Mutations in a minibinder against a DUF7674 protein

The target is a DUF7674 domain-containing protein from Chryseobacterium.

Target sequence: MNHTEAVAEIIKVIPETKEEFQESYKTKSPYMVINVFTRQIKKLIRDNDQKILLKSIRKMNQLYNKGDQALKNAIENIFIYSLDSFTFSSEPAYKKMIFDKMSLSLQNNYLHQVYKSGI

Starting binder: MTLMEILEELEKLWRKGIKTSDDYFDLNTLVFRGIYIFREEDKDFEVSKKIFRVAIKIFKKFLPGNKAWLKVAQDALKEVEEVENS

Computed backbone of the complex, before any changes:
Amino acid sequence: MNHTEAVAEIIKVIPETKEEFQESYKTKSPYMVINVFTRQIKKLIRDNDQKILLKSIRKMNQLYNKGDQALKNAIENIFIYSLDSFTFSSEPAYKKMIFDKMSLSLQNNYLHQVYKSGI
Amino acid sequence: MTLMEILEELEKLWRKGIKTSDDYFDLNTLVFRGIYIFREEDKDFEVSKKIFRVAIKIFKKFLPGNKAWLKVAQDALKEVEEVENS
Repeated sequence: MNHTEAVAEIIKVIPETKEEFQESYKTKSPYMVINVFTRQIKKLIRDNDQKILLKSIRKMNQLYNKGDQALKNAIENIFIYSLDSFTFSSEPAYKKMIFDKMSLSLQNNYLHQVYKSGI
Repeated sequence: MTLMEILEELEKLWRKGIKTSDDYFDLNTLVFRGIYIFREEDKDFEVSKKIFRVAIKIFKKFLPGNKAWLKVAQDALKEVEEVENS
């Protein structure tokens, strides 16, 4: 799965991203695609929209599992890298809910990054 | 948005620092927007080099664990220099 296919998958979960992805530079890199998706997930957390949030995390799991290496790298370096930052003010149970919805592969990448970086 | 406007926004981030995830997402957007404009719209070598040099400073100071994004900014600077010298 490349980043163009990933755009279509993200729009299925968060239809309003279709308008955002009309700006051509936002679809030209897997890093920009995942940057947009991650920012949307932060908004869902802020708005306490748990149904769409959990669907979005499940979609992120699918993108990571089926993605090419560039898409996997984008997910690791944007979504996983910033997870603590955009959940900083969330209640511990809410953080746990988000973490537990992540696939084992994403969880392992997160723990690996935390262990190595001290973030 | 022009290359000069991207540079101005990056310089604001440099002065303010990366304090929130929105600052991080904005940094990433500015870097990729700069790459897109350089490749597709405006080959201003001097402004583009400044953009990617400021971005590199921001990643090194505020986001030291993010080697992949630092490499993106470093590769962008290298591309500008290679095209300039071709």

All structures and outcomes here come from prediction rather than measurement, and real binding may differ.

1. Q: What does leucine do in place of the binder's Ser21, which hydrogen-bonds from helix 2 to target Lys42 and Ser85 and touches Phe86?
A: Computed binding goes down sharply, and the binder can no longer be placed reliably. Leucine probably fits poorly because it adds bulk and lacks the hydroxyl for Lys42.

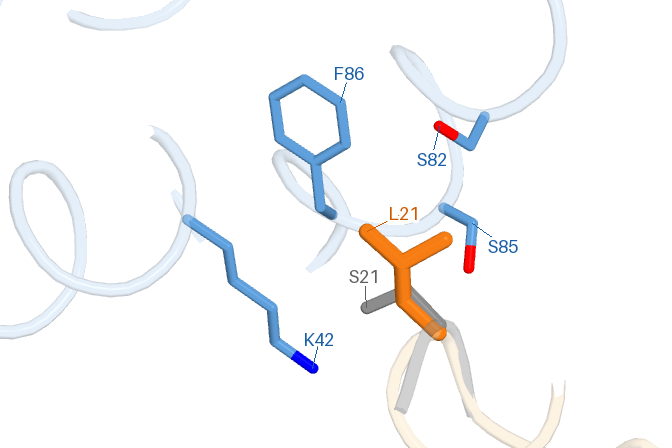
Leucine (orange) in place of Ser21 (gray), with target Lys42, Ser85 and Phe86 (blue). These views use one predicted model apiece and draw its polar contacts as dashes; the description keeps to bonds found in a majority of the models.

2. Q: In helix 2, Asn28 hydrogen-bonds to target Asn35, and Phe32 rests against target Ser29, Tyr31 and Met32. What about tyrosine in place of Asn28 and serine in place of Phe32?
A: Predicted binding is much weaker, with no dependable arrangement. Crowding at 28 or lost packing at 32 could be responsible.

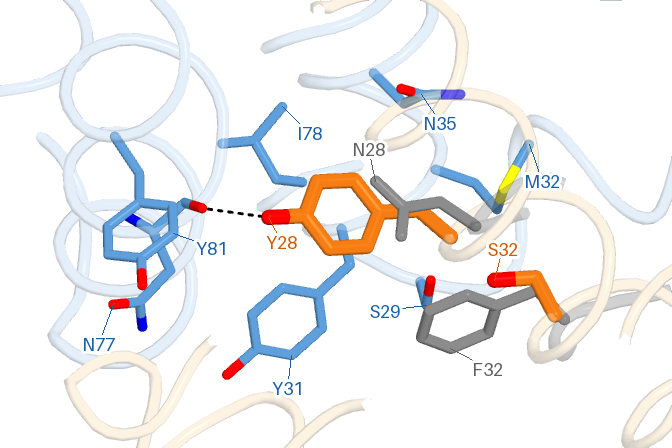
Tyrosine and serine in place of Asn28 and Phe32, with target Tyr31, Met32 and Asn35.

3. Q: Binder Tyr24 hydrogen-bonds to the target's Asn77 backbone and touches its Tyr81 and Ser82; the binder's loop residue Asn66 also meets Tyr81. What follows from asparagine in place of Tyr24 and aspartate in place of Asn66?
A: The modelled interaction gets far weaker and its geometry uncertain. Losing the ring is a plausible cause, though neither mutation is tested alone.

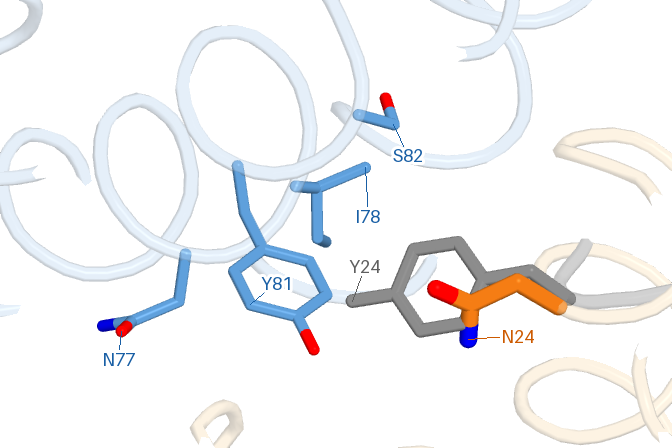
Asparagine in place of Tyr24, with target Asn77, Tyr81 and Ser82.

4. Q: How does tyrosine fare in place of Asp26, the helix 2 salt-bridge partner of target Arg39?
A: It is predicted to impair binding severely. The new contacts are uncertain, but a neutral ring cannot keep the charge pair.

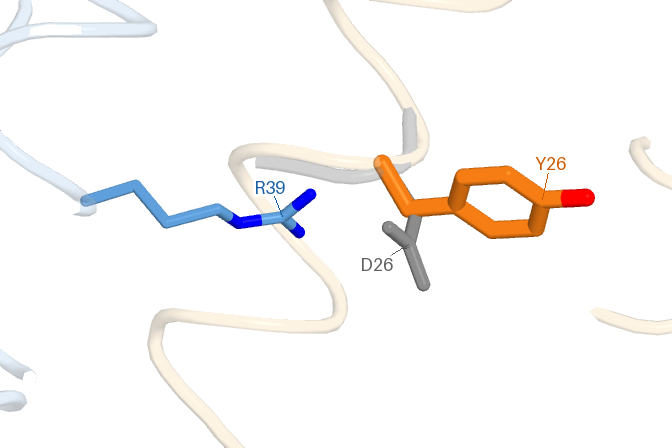
Tyrosine in place of Asp26, with target Arg39.

5. Q: What about aspartate in place of Ser21, which bonds to target Lys42 and Ser85?
A: Computed binding goes down, leaving no trustworthy pose. Serine's small hydroxyl side chain seems to suit this spot better than a charge complementary to Lys42.

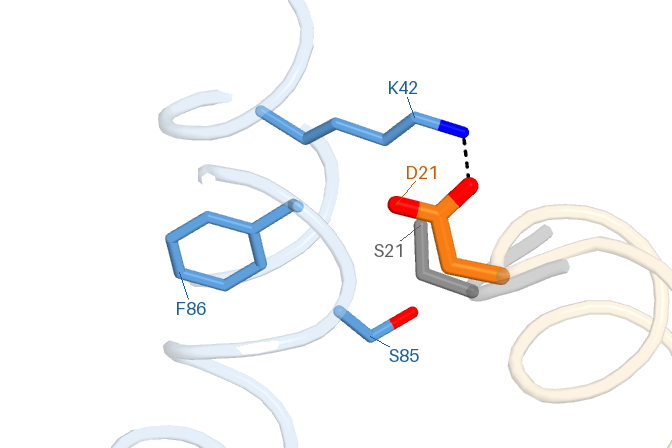
Aspartate in place of Ser21, with target Lys42, Ser85 and Phe86.

6. Q: Binder Asp26 pairs with target Arg39, while Thr29, one turn along, hydrogen-bonds to target Asn35 and touches Tyr25 and Met32. What happens with tryptophan in place of Asp26 and isoleucine in place of Thr29?
A: Predicted binding is far weaker, and the complex is poorly defined. The lost salt bridge may suffice to explain this, so isoleucine's share is unknown.

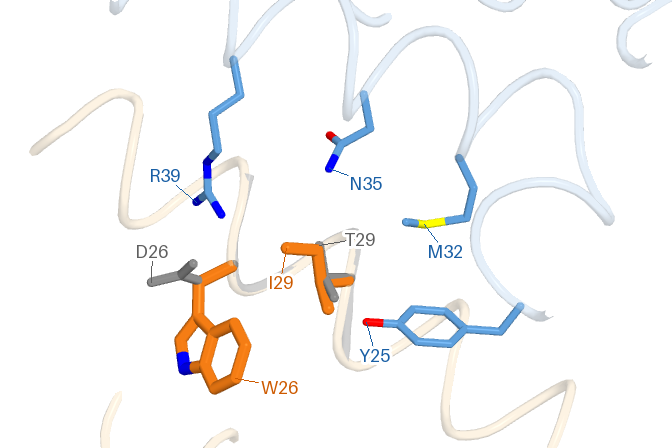
Tryptophan and isoleucine in place of Asp26 and Thr29, with target Tyr25, Met32, Asn35 and Arg39.

7. Q: What comes of asparagine in place of Asp22, which forms salt bridges from helix 2 to target Arg39 and Lys42?
A: The modelled interaction gets weaker, and the binder's position becomes doubtful. Asparagine is similar in size, which points to the missing charge.

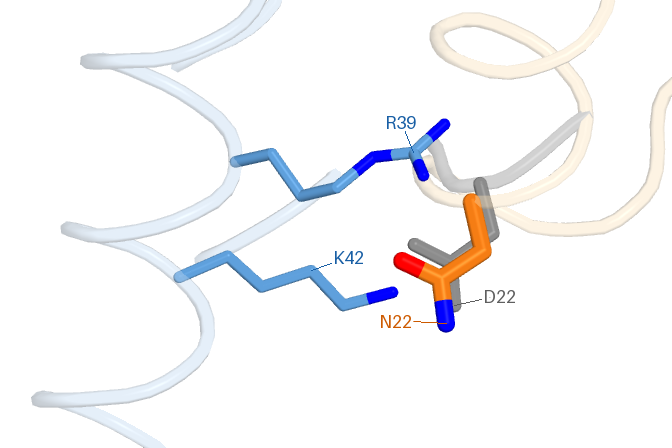
Asparagine in place of Asp22, with target Arg39 and Lys42.

8. Q: And asparagine in place of Asp26, opposite target Arg39?
A: Computed binding goes down steeply, again without a reliable pose. Since even this close mimic fares badly, Arg39 probably needs a negative partner here.

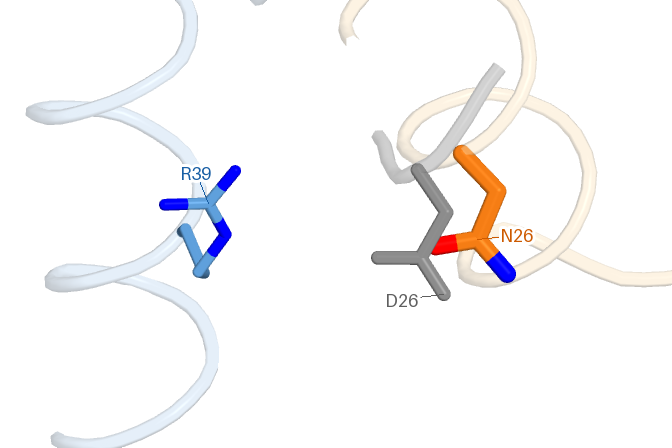
Asparagine in place of Asp26, with target Arg39.

9. Q: With the starting design still the current lead, what does aspartate do in place of Thr29, which contacts target Tyr25, Met32 and Asn35?
A: Predicted binding is much stronger, and this becomes the current lead. Asp29 hydrogen-bonds to Tyr25 instead of Asn35. Binder Arg33 also bonds to Tyr25, while binder Asp22 loses its salt bridge to target Arg39. The gain may reflect the new bonds or the removal of threonine, whose branched side chain suits helices poorly.

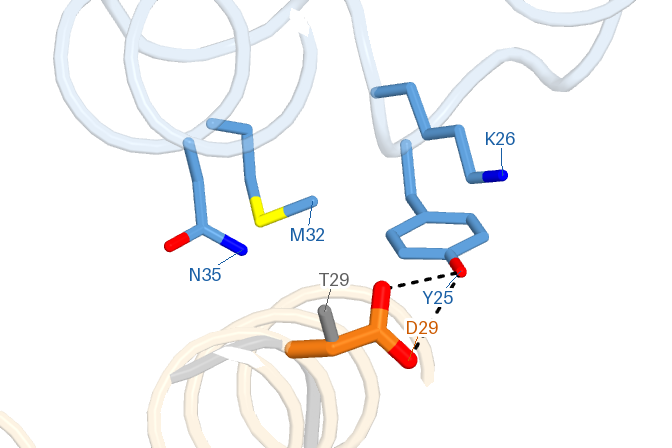
Aspartate in place of Thr29, with target Tyr25, Met32 and Asn35.

10. Q: Binder Asp29 bonds to target Tyr25, and binder Asn66 now bonds to the target's Asn77 backbone beside Tyr81. What about glutamate in place of Asp29 and tyrosine in place of Asn66?
A: The pair is predicted to impair binding greatly, and no clear docking emerges. Both replacements are larger, so either might crowd the interface.

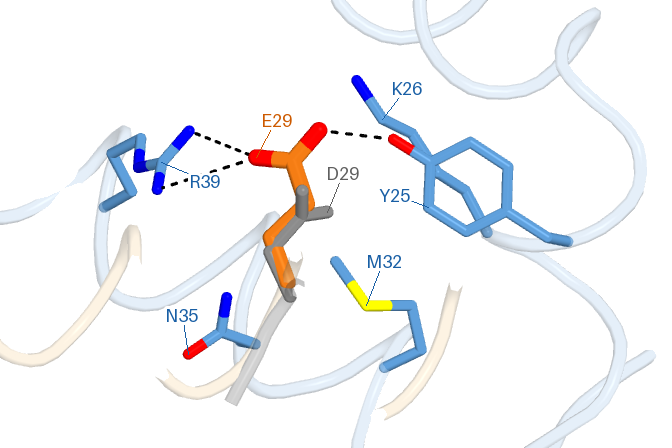
Glutamate in place of Asp29, with target Tyr25 and Met32.

11. Q: Met4 in helix 1 has no lasting target contact, while binder Tyr24 bonds to the target's Asn77 backbone. How do lysine in place of Met4 and phenylalanine in place of Tyr24 fare?
A: Computed binding goes up, and both mutations join the current lead. Phe24 gives up the hydrogen bond but still lies against target Ile78, Tyr81 and Ser82, suggesting that the ring is what matters. Lys4 makes no steady contact, though its contribution cannot be separated.

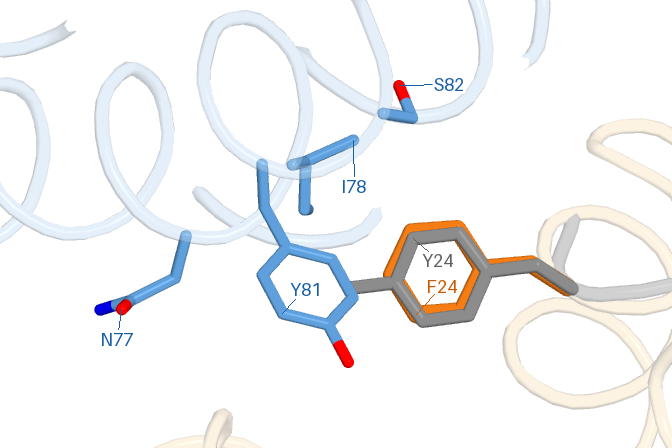
Phenylalanine in place of Tyr24, with target Asn77, Ile78, Tyr81 and Ser82.

12. Q: What does leucine do in place of Trp69, which leans from helix 4 on target Tyr31 and Ile78?
A: The modelled interaction gets much stronger, so the current lead takes this mutation. Leu69 touches only Tyr31. Binder Arg33 gains a salt bridge to target Glu23, and a backbone hydrogen bond to target Arg39 shifts from binder Asp22 to Phe25. A smaller side chain may let the whole binder settle better.

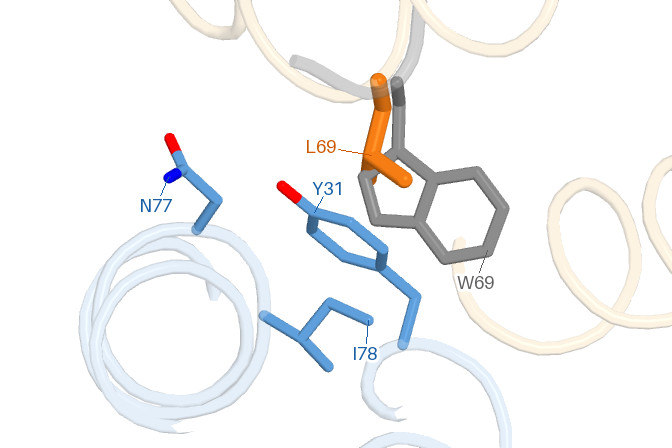
Leucine in place of Trp69, with target Tyr31 and Ile78.

13. Q: Binder Ser21 bonds to target Lys42 and Ser85, and Phe25 in helix 2 covers target Asn35, Thr38, Arg39 and Ser82. What about lysine in place of Ser21 and serine in place of Phe25?
A: Predicted binding is weaker. Both new residues hydrogen-bond to Lys42, but the packing at both positions disappears, as does binder Asp22's salt bridge. These losses probably outweigh the new bonds.

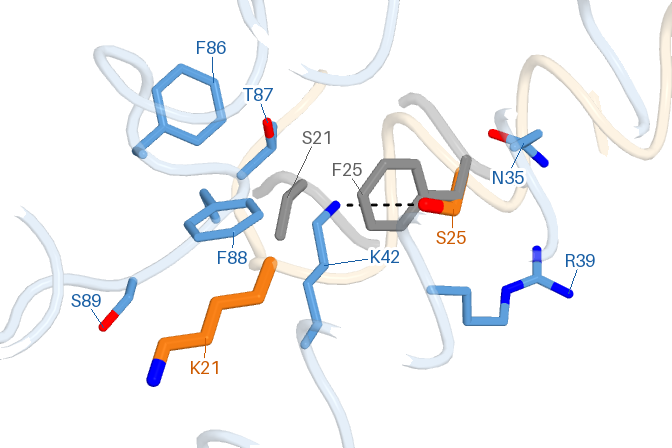
Lysine and serine in place of Ser21 and Phe25, with target Asn35, Arg39, Lys42 and Phe86.

14. Q: Binder Arg33 pairs with target Glu23 and touches Tyr25, while Val72 in helix 4 meets target Tyr31. What follows from histidine in place of Arg33 and alanine in place of Val72?
A: Computed binding stays about level, and the current lead stands. His33 still touches Tyr25; the lost salt bridge and Tyr31 contact appear dispensable.

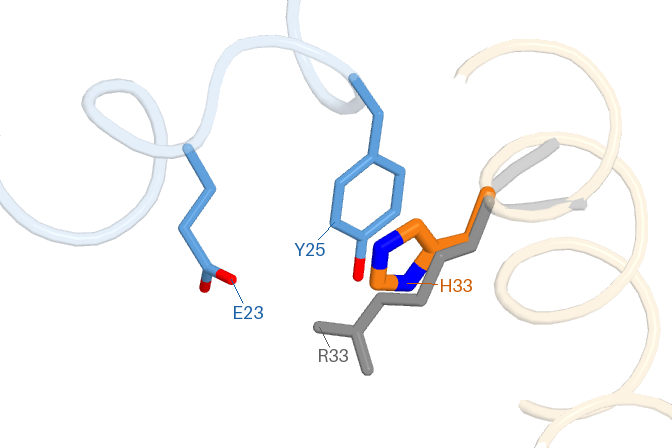
Histidine in place of Arg33, with target Glu23 and Tyr25.

15. Q: What about isoleucine in place of Val72, against target Tyr31?
A: Predicted binding is essentially unchanged, and valine stays. Isoleucine makes the same contact, so extra bulk apparently adds little.

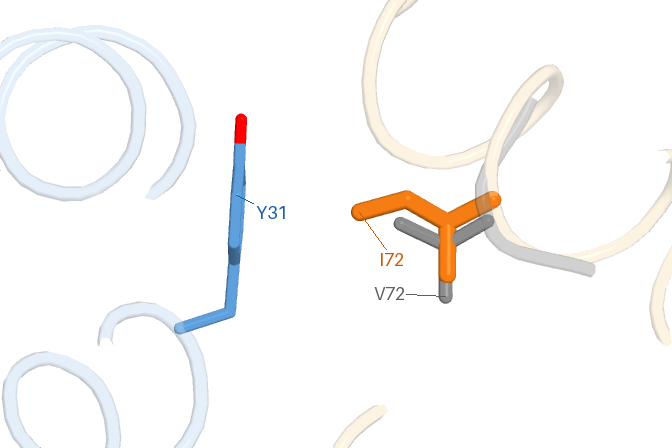
Isoleucine in place of Val72, with target Tyr31.

16. Q: How does glycine fare in place of Asp29, the hydrogen-bond partner of target Tyr25?
A: The modelled interaction holds about steady, and aspartate stays. Glycine only grazes target Tyr25, Met32 and Asn35, suggesting that step 9 owes more to removing threonine than to aspartate's hydrogen bond.

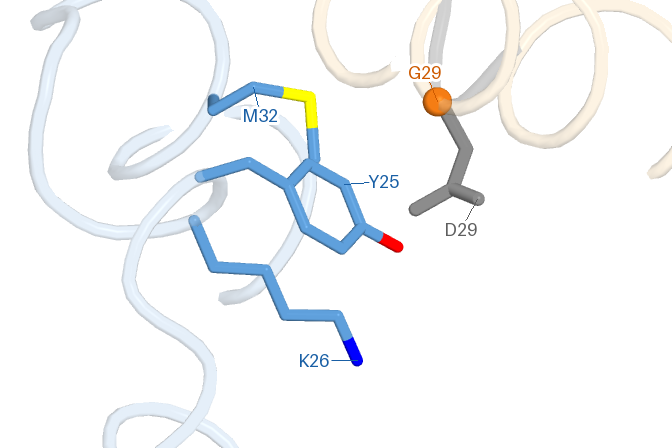
Glycine in place of Asp29, with target Tyr25 and Met32.

17. Q: What does phenylalanine do in place of Tyr36, which lies in helix 2 against target Ser24, Tyr25 and Lys28?
A: Computed binding hardly moves, and the mutation is not kept. The ring retains all these contacts, so the hydroxyl seems unnecessary.

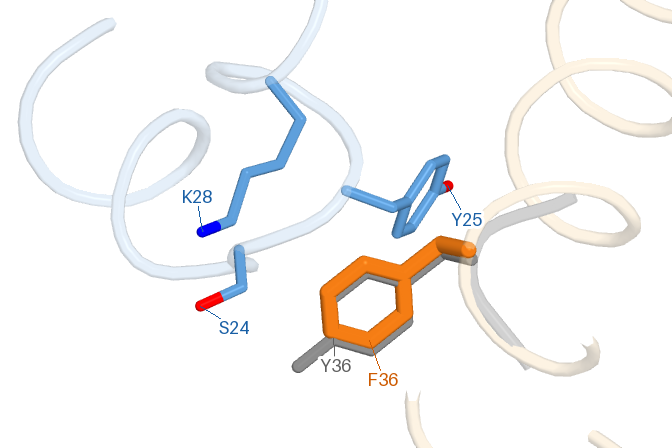
Phenylalanine in place of Tyr36, with target Ser24, Tyr25 and Lys28.

18. Q: Binder Phe25 covers target Asn35, Thr38, Arg39 and Ser82, and binder Arg33 pairs with target Glu23. What comes of histidine in place of Phe25 and phenylalanine in place of Arg33?
A: Together they are predicted to impair binding. His25 hydrogen-bonds to target Asn35 and Lys42 but leaves Ser82, and Phe33 touches only target Tyr25. Binder Ser21 and Asp22 lose their respective bonds to target Ser85 and Lys42. Since step 14 tolerates losing Arg33, the more polar ring at 25 is the likelier cause.

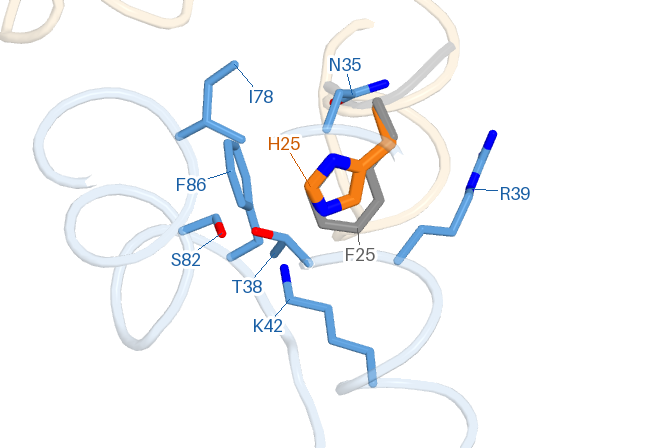
Histidine in place of Phe25, with target Asn35, Arg39, Lys42 and Ser82.

The best design overall comes from step 12 and carries Lys4, Phe24, Asp29 and Leu69. Its predicted binding is far stronger than the starting design's, with a confidently modelled interface.

Final binder: MTLKEILEELEKLWRKGIKTSDDFFDLNDLVFRGIYIFREEDKDFEVSKKIFRVAIKIFKKFLPGNKALLKVAQDALKEVEEVENS

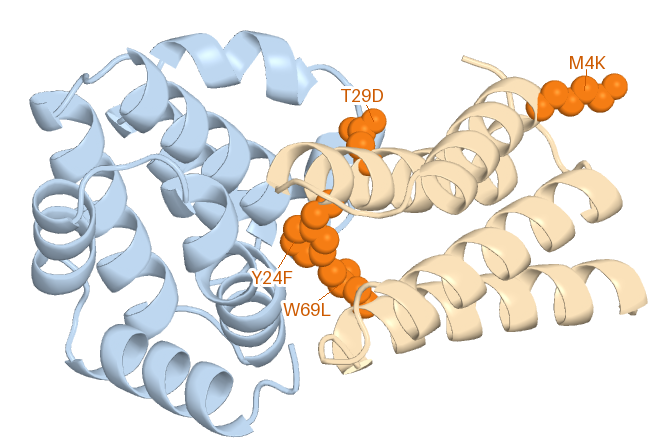
The final complex, with the target pale blue, the binder pale orange and side chains that differ from the start as orange spheres.

The predictions favor an interface carried by the binder's helix 2: a small hydroxyl side chain at 21 for target Lys42, acidic residues at 22 and especially 26 for target Lys42 and Arg39, and nonpolar rings at 24 and 25 against the target's helices. Binder Asn28, Phe32 and Asn66 seem worth keeping, though each is changed only alongside another mutation.

They also favor aspartate or glycine over threonine at binder position 29, and leucine over tryptophan at 69, beside target Tyr31. Binder positions 33, 36 and 72 appear tolerant of the modest changes tried. The changes to avoid are neutralizing the acids at 22 and 26, enlarging Ser21 and, on the evidence of paired mutations, putting polar residues in place of the rings at 24, 25 and 32.